# Substitutions in an antibody Fv against a PAS domain-containing protein

The binder covers a mixed surface on the target, a PAS domain-containing protein from Allisonella. Its strands expose hydrophobic side chains, a connecting loop presents glutamine and histidine, and several arginines and a lysine add positive charge.

Target: MPAALVICEANYQGRILFANQDAEQLYGCKDTSSPWMGKRWVDMIAPEEIPRVLAAIKTYRNRHGTKDMNGEYPGPRRPISLHLIKADGSRRKVNTLGRIVYNQHYGKIMFVLMFES

Starting Fv: VH: QVQLQQSGAEVKKPGESLKISCEASGYTSTIYIIGWVRQMPGKGLEWMGIILMVSSDKRYSPPFQGQVTITADRSITTAYLEWSSLKASDTAMYYCARGELISKKNGIDPWGQGTLVTVSS VL: DIQMTQSPDSLAVSLGERATINCESSQTLYDEDEGRNALAWYQQKPGQPPKLLISWASTRASGVPDRFSGSGSGTSFTLTISSLQAEDVAVYYCQQSKKFPPTFGQGTRLEIK

Here is the predicted structure of the unmutated complex.
């Protein structure tokens, strides 16, 4: 089963660059729409959880020199649980696994896999 | 084995529209960037902008914002560079180049062969 | 934007001799998260597209001969060709990728003396 994937800029209010169909379904949008366009990752999660998620991202970024053999920084070893704010305003609990990589055109970007437990 | 094939040279007059293309082949990944670089006659290289092929997200270097349009057709793995109204100062060689969103390098390789655009009265 | 300045604008070097091209940036290119400098070198032969030579200031791209080397950090970088060959006649460009938009130096024309 394909995993839900979001790619975004890895900064405080980074733009969502891509969300696959499975990620759009977790947000509860129609198959043909792209509700993530023009949004930042902070817009898509429960606002009270943002400080905790930012702390996790900051911890990840502060691990300088721990890149793997492919030149990529390791993500958290355990999923980070959070609540998505769906298109209808309701909440959905998901687990996320993130990885931050460098891109010469976007700077630090984050690949986020999402799944329900 | 990745190759970028650009459309052929163009001779145009000021005020005409133009759309040139960059077709990527030999790919197995859809998460990549096509960028456009201008080289005016006798001058250096200028980065114009990029497009993330998987989502059509795009970024322009400031001098080119509003001056050109970068688009893509994912079904044929082709990026485009478009002018709505050419100026004589648009005379230049235009290169496309490919980058991966996840890359071990901080440079761009490969490059297309270039498209010479000549705009004259 | 980060400004890139190369020196010299042109140089002539005898076959087999060392060629040195310098590149300076208006801001540091050292990326603390990567632990490397976000600088690339390109070679452009007449009538050809640019070709990547060096990434991350000092890492040779695949297929690039050992005579090409890059060094430097922060705001000052050098491309060295240890023993010039006839096929090295080209214009050489440095490029920063620390901040969008990427920017090139003005180029350095290398000729055989």
């Amino acid at each position: 089963m394909p995993a839900a994937l979001v790619i975004c800029e890895a900064n405080y209010q980074g733009r969502i660059l891509f969300a696959n169909q499975d990620a759009e379904q977790l947000y509860g949008c129609k198959d043909t729409s792209s509700p993530w366009m023009g949004k930042r990752w902070v817009d898509m999660i429960a606002p009270e959880e943002i400080p905790r998620v930012l702390a996790a991202i900051k911890t990840y970024r502060n691990r300088h020199g721990t890149k793997d053999m492919n030149g990529e920084y390791p993500g958290p070893r355990r999923p980070i649980s959070l609540h998505l704010i769906k298109a209808d305003g309701s909440r959905r609990k998901v687990n996320t696994l993130g990885r931050i990589v460098y891109n010469q055109h976007y700077g630090k970007i984050m690949f986020v896999l999402m799944f329900e437990s | 084995q990745v190759q970028l094939q650009q459309s052929g040279a163009e001779v145009k007059k000021p005020g005409e529209s133009l759309k040139i293309s960059c077709e990527a082949s030999g790919y197995t990944s859809t998460i990549y960037i096509i960028g456009w670089v201008r080289q005016m006659p006798g001058k250096g290289l200028e980065w114009m902008g990029i497009i993330l092929m998987v989502s059509s997200d795009k970024r322009y270097s400031p001098p080119f914002q509003g001056q050109v349009t970068i688009t893509a057709d994912r079904s044929i793995t082709t990026a485009y560079l478009e002018w709505s109204s050419l100026k004589a100062s648009d005379t230049a060689m235009y290169y496309c180049a490919r980058g991966e969103l996840i890359s071990k390098k901080n440079g761009i390789d490969p490059w297309g062969q270039g498209t010479l655009v000549t705009v004259s009265s | 934007d980060i400004q890139m300045t190369q020196s010299p604008d042109s140089l002539a070097v005898s076959l087999g001799e060392r060629a040195t091209i310098n590149c300076e940036s208006s801001q540091t290119l050292y990326d603390e998260d990567e632990g490397r400098n976000a600088l690339a070198w390109y070679q452009q032969k007449p009538g050809q597209p640019p070709k990547l030579l060096i990434s991350w200031a000092s890492t040779r791209a695949s297929g690039v001969p050992d005579r090409f080397s890059g060094s430097g950090s922060g705001t000052s970088f050098t491309l060295t060709i240890s023993s010039l060959q006839a096929e090295d006649v080209a214009v050489y460009y440095c490029q920063q990728s620390k901040k969008f938009p990427p920017t090139f130096g003005q180029g350095t024309r290398l000729e055989i003396k």

Nothing here is measured: the structures are computed, and every binding outcome is inferred from them. Numbering runs sequentially along each chain. Binder residues are marked heavy or light, and unmarked residues belong to the target. Each mutant is made from, and compared with, the best design so far, called the baseline.

## Heavy D to Q at position 57

Heavy D57, in CDR-H2, forms a salt bridge with R15 and a hydrogen bond with Y106. The glutamine mutant is predicted to bind less tightly than the baseline. The pose shifts, and glutamine merely rests against R15 and L17. A neutral amide cannot replace the charge pairing, which probably explains the loss.

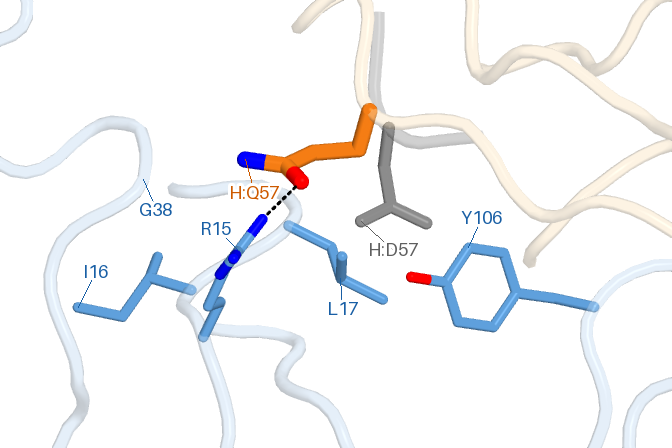
Heavy D to Q at position 57 near R15, L17 and Y106, with the old binder laid onto the new pose (old side chain gray, new orange, target residues blue). These views use one predicted model apiece and draw its polar contacts as dashes; the description keeps to bonds found in a majority of the models.

## Heavy K to N at position 104

Heavy K104, in CDR-H3, lies against N70. In the prediction, asparagine appears to be neutral for binding, and the baseline stays. The new side chain only grazes K67 and G71, suggesting that the lysine's contact contributes little.

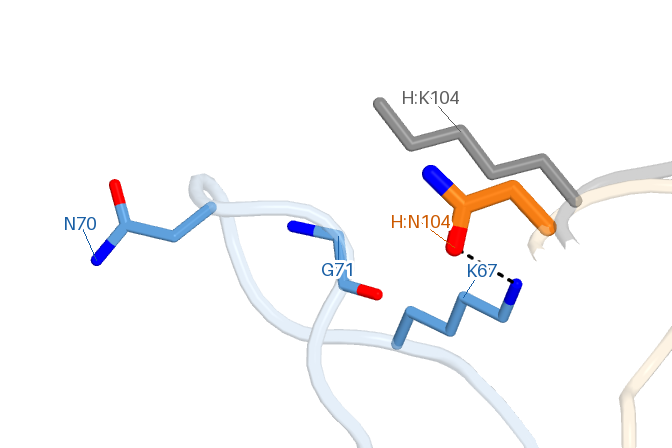
Heavy K to N at position 104, with K67, N70 and G71.

## Heavy L to I at position 101

Heavy L101, in CDR-H3, nestles among I7, N103, Y106, I109 and F111, and its backbone hydrogen-bonds to N103. Modelling places the isoleucine mutant about level with the baseline, so leucine stays. Isoleucine keeps the backbone bond and the packing against I109 and F111, which apparently suffice.

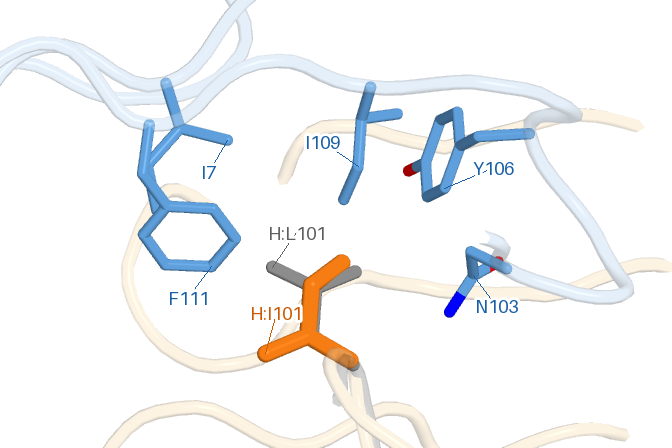
Heavy L to I at position 101, with N103, I109 and F111.

## Heavy E to D at position 100, N to S at 106 and G to Y at 107

In CDR-H3, the backbones of heavy E100 and heavy G107 hydrogen-bond to N103 and Q104 respectively, while heavy N106 brushes Y102 and Q104. The mutant is predicted to bind far less tightly than the baseline. No reliable pose emerges. Replacing glycine with a bulky ring may distort the loop, but the substitutions cannot be judged separately.

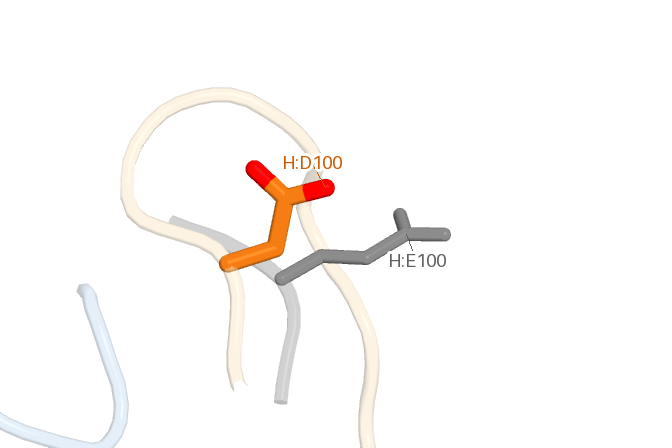
Heavy E to D at position 100, with no target residue close enough to draw.

## Heavy I to L at position 108

Heavy I108, also in CDR-H3, makes only glancing contact with Q104 and H105. Leucine appears to compromise predicted binding severely. The binder cannot be placed with confidence, and such faint contacts do not explain why. Isoleucine's branching may support the loop's shape.

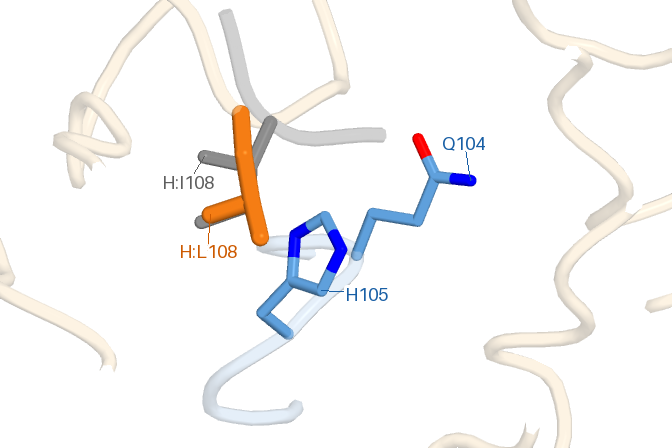
Heavy I to L at position 108, with Q104 and H105.

## Heavy K to E at position 105

Heavy K105, in CDR-H3, just reaches Q104. Computation ranks the glutamate mutant above the baseline, which it replaces. Glutamate has no stable target contact. Elsewhere, light Q95 gains a hydrogen bond to Q104 as heavy G107 loses one, and light P102 meets H105. The benefit may be indirect, through loop adjustment or a better charge match to this basic surface.

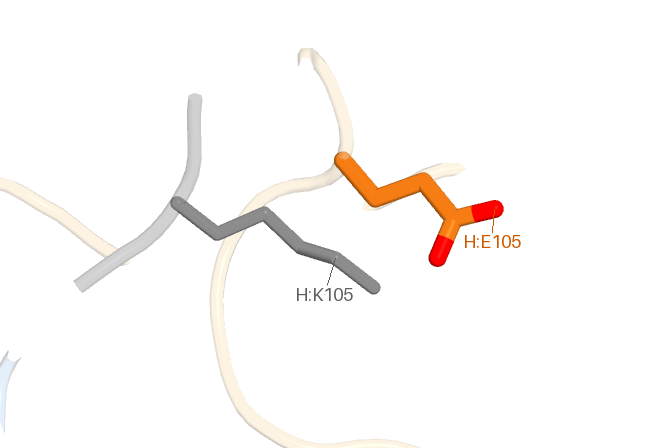
Heavy K to E at position 105, with the old binder laid onto the new pose and no target residue close enough to draw.

## Heavy G to E at position 99

Heavy G99, at the start of CDR-H3, has no lasting contact with the target. The glutamate mutant is predicted to bind more tightly and becomes the baseline. The new residue hydrogen-bonds to N103 and Q104, whose amides are good donors for a carboxylate. These bonds seem to outweigh the packing that heavy L101 loses against I7 and Y106.

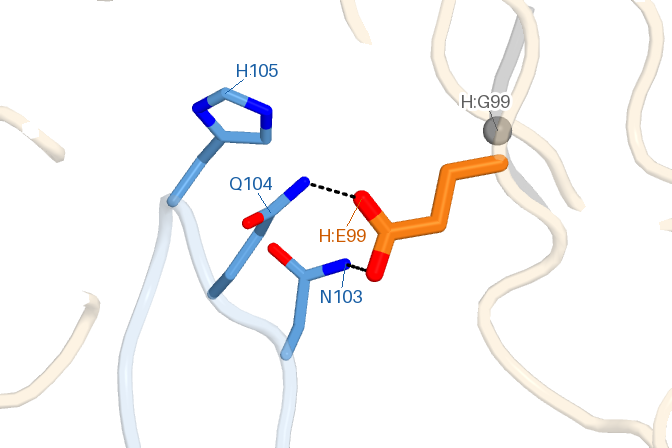
Heavy G to E at position 99, with N103, Q104 and H105.

## Heavy R to P at position 59, light A to Y at 38 and light S to D at 97

Heavy R59, in CDR-H2, hydrogen-bonds to the H105 backbone and leans on Y106, close to the like-charged R15. Light A38, in CDR-L1, grazes Y102. Light S97, in CDR-L3, bonds to Y102 through both backbone and side chain and touches Q104.

Together the substitutions appear to weaken modelled binding greatly. The new tyrosine meets Y102, but light W56 loses that contact. Proline gives up the bond to H105, and aspartate the side-chain bond to Y102. Any of these losses could contribute.

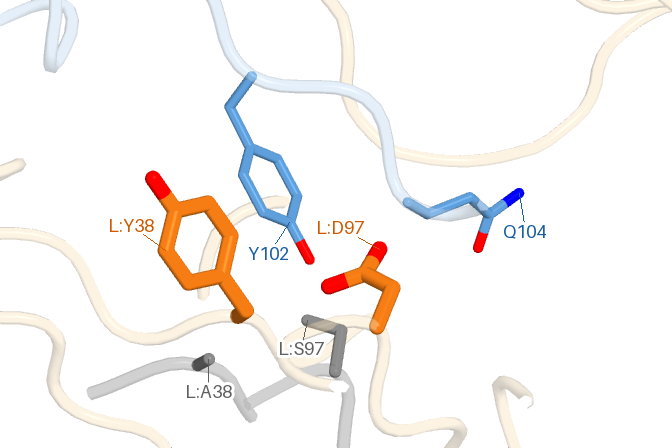
Light S to D at position 97 and A to Y at 38, with Y102 and Q104.

## Heavy I to S at position 33, L to F at 52 and S to G at 103

Heavy I33, in CDR-H1, skims N103 and Y106. Heavy L52, in CDR-H2, rests on L17, and heavy S103, in CDR-H3, has no consistent partner. The prediction puts this mutant far below the baseline. Phenylalanine reaches I7 and Y106 as well as L17, serine skims N103, and glycine remains unpartnered. The contacts do not explain the drop, though altered loop packing or flexibility might.

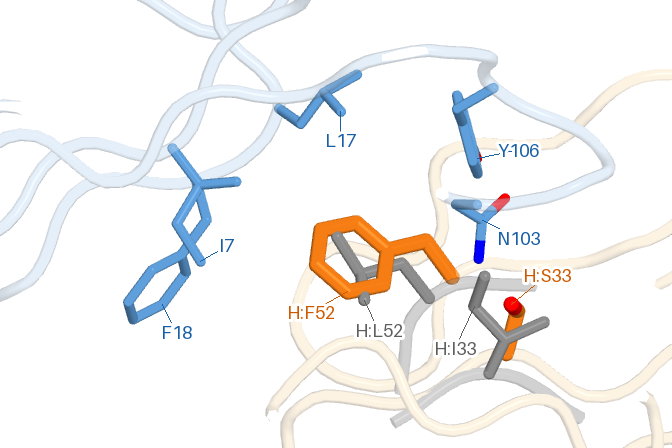
Heavy L to F at position 52 and I to S at 33, with I7, L17, N103 and Y106.

## Heavy L to Y at position 101

Heavy L101 now sits against N103, I109 and F111. The tyrosine mutant is expected to bind far less tightly than the baseline. Its ring contacts I7, Y106, I109 and F111, while light D33 loses its salt bridge to K108. Since isoleucine is tolerated in the earlier mutant, this patch probably suits a medium aliphatic side chain better than a larger, hydroxyl-bearing ring.

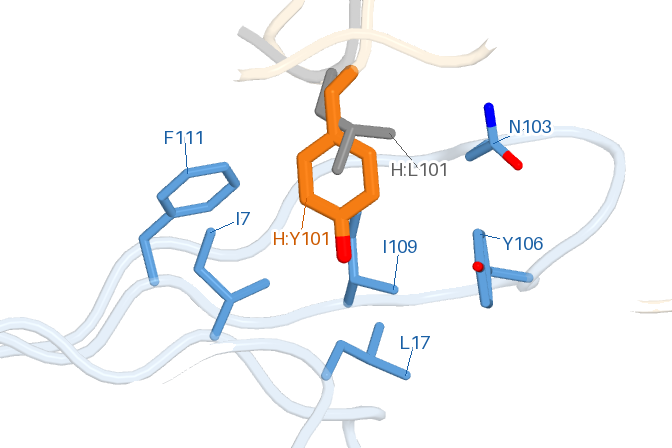
Heavy L to Y at position 101, with I7, Y106, I109 and F111.

## Heavy V to I at position 54, E to D at 100 and K to D at 104

Heavy V54, in CDR-H2, touches F18, while heavy E100 and heavy K104 have no stable contacts in this baseline. The combination appears to boost predicted binding, and all three substitutions carry forward.

Isoleucine keeps the F18 contact, heavy D100 stays unpartnered, and heavy D104 forms a salt bridge with R63. The backbone of heavy I102 also gains a hydrogen bond to R99. The salt bridge is a plausible cause, consistent with uncharged asparagine bringing no gain there, but no mutant isolates it.

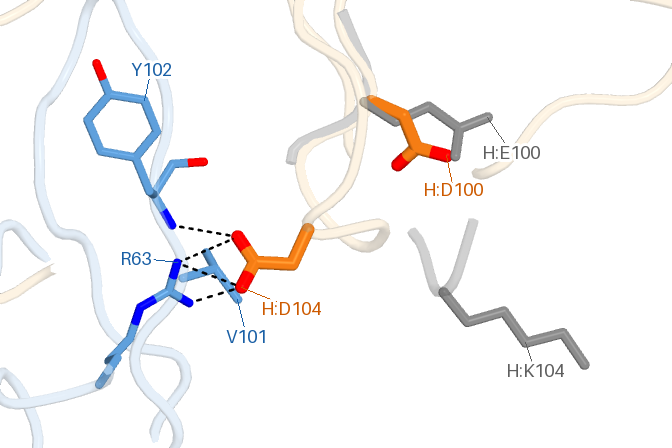
Heavy K to D at position 104 and E to D at 100 near R63, V101 and Y102, with the old binder laid onto the new pose.

## Heavy I to E at position 33

Heavy I33 now packs against H105. Modelling ranks the glutamate mutant far below the baseline. Glutamate hydrogen-bonds to N103 and H105 and touches Y106, but the bonds from heavy E99 to N103, heavy I102 to R99 and light Q95 to Q104 disappear. A second carboxylate here may compete with heavy E99 and be costly to bury.

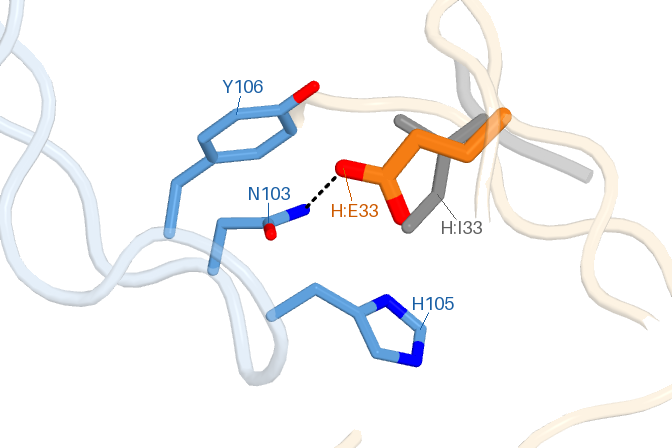
Heavy I to E at position 33, with N103, H105 and Y106.

## Heavy R to G at position 59, light R to W at 36 and light S to L at 97

Heavy R59 and light S97 hydrogen-bond to H105 and Y102 respectively, and light R36, in CDR-L1, sits near the like-charged R63. The mutant is predicted to bind far more weakly than the baseline. Its pose is too uncertain to read. Removing hydrogen-bonding side chains may cost more than any relief of repulsion returns.

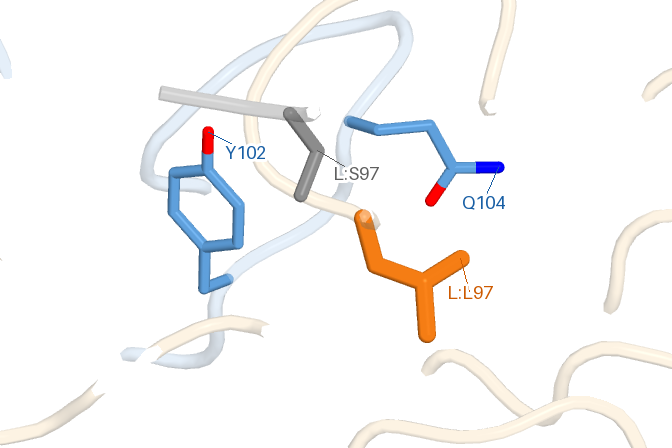
Light S to L at position 97, with Y102 and Q104.

## Heavy L to Y at position 52, heavy S to R at 55 and light E to R at 34

In CDR-H2, heavy L52 contacts L17, while heavy S55 bonds to the L17 backbone and touches F18. Light E34, in CDR-L1, forms a salt bridge with R63 and lies against K108. These substitutions appear to damage computed binding badly, leaving no dependable pose. Arginine may be repelled by R63 and K108, and the larger heavy-chain residues may crowd L17, but their effects are not separated.

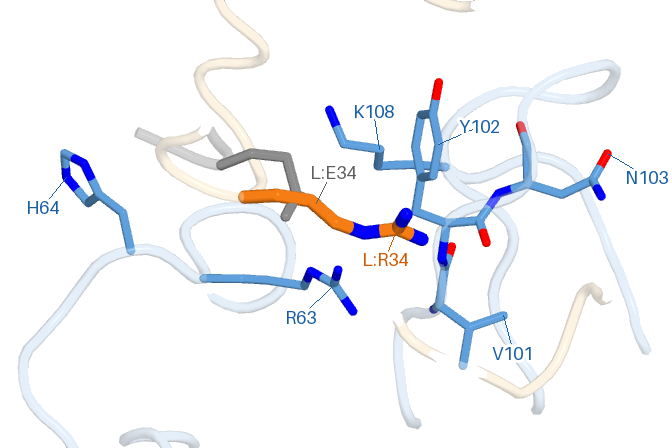
Light E to R at position 34 near R63, H64 and K108, with the mutant laid onto the earlier design's pose.

## Light Q to D at position 95

Light Q95, in CDR-L3, hydrogen-bonds to Q104. The calculation places the aspartate mutant far below the baseline. Aspartate makes no steady contact with the target. It is probably too short to reach Q104, and it may leave an unpaired charge near heavy E99.

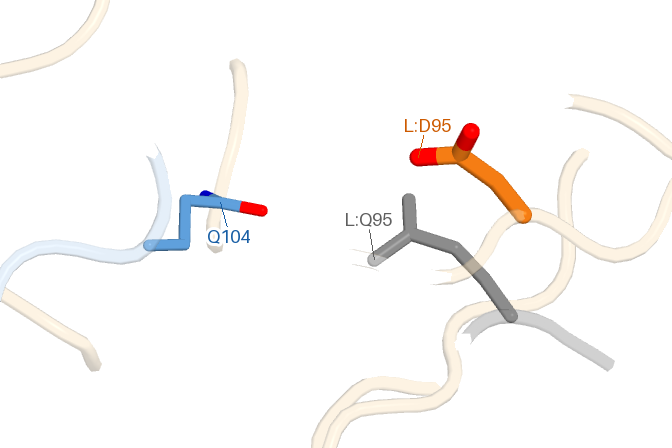
Light Q to D at position 95, with Q104.

## Heavy R to L at position 59

Heavy R59 still bonds to the H105 backbone and lies against Y106, near R15. The leucine mutant is predicted to bind less tightly than the baseline. Leucine packs against H105 and Y106 but, like proline and glycine, has no side-chain donor. The hydrogen bond seems worth the nearby like charge.

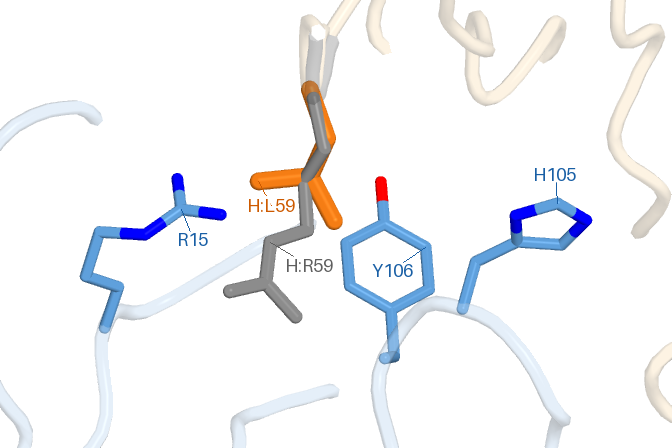
Heavy R to L at position 59, with R15, H105 and Y106.

## The resulting design

The best design carries five heavy-chain substitutions: V to I at position 54, G to E at 99, E to D at 100, K to D at 104 and K to E at 105. Its predicted binding is far better than that of the starting Fv, and its interface is modelled with confidence.

Final Fv: VH: QVQLQQSGAEVKKPGESLKISCEASGYTSTIYIIGWVRQMPGKGLEWMGIILMISSDKRYSPPFQGQVTITADRSITTAYLEWSSLKASDTAMYYCAREDLISDENGIDPWGQGTLVTVSS VL: DIQMTQSPDSLAVSLGERATINCESSQTLYDEDEGRNALAWYQQKPGQPPKLLISWASTRASGVPDRFSGSGSGTSFTLTISSLQAEDVAVYYCQQSKKFPPTFGQGTRLEIK

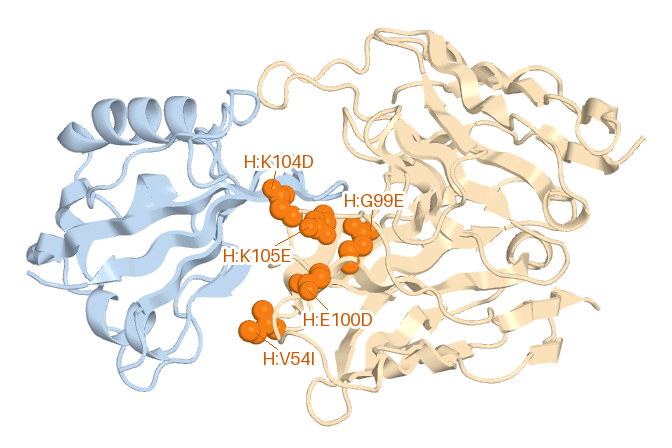
The whole final complex, with the target pale blue, the binder pale orange and the changed side chains as orange spheres.

## What this target wants

The predictions favor precise hydrogen bonding along the target segment from Y102 to Y106. Glutamate at heavy 99, arginine at heavy 59, glutamine at light 95 and serine at light 97 supply it. Nonpolar packing surrounds these bonds: heavy I33, heavy W47 and heavy I50 against H105, heavy L52 and heavy I54 against L17 and F18, and leucine or isoleucine at heavy 101 against I109.

They also favor acids facing the target's basic residues, with heavy D57 at R15, heavy D104 and light E34 at R63, light D31 at K108, and light D33 at both R61 and K108.

The modelled outcomes argue against removing these polar partners, placing tyrosine at heavy 101 or adding an acid at heavy 33. They also favor keeping isoleucine at heavy 108, where even leucine is costly despite how little that position touches the target.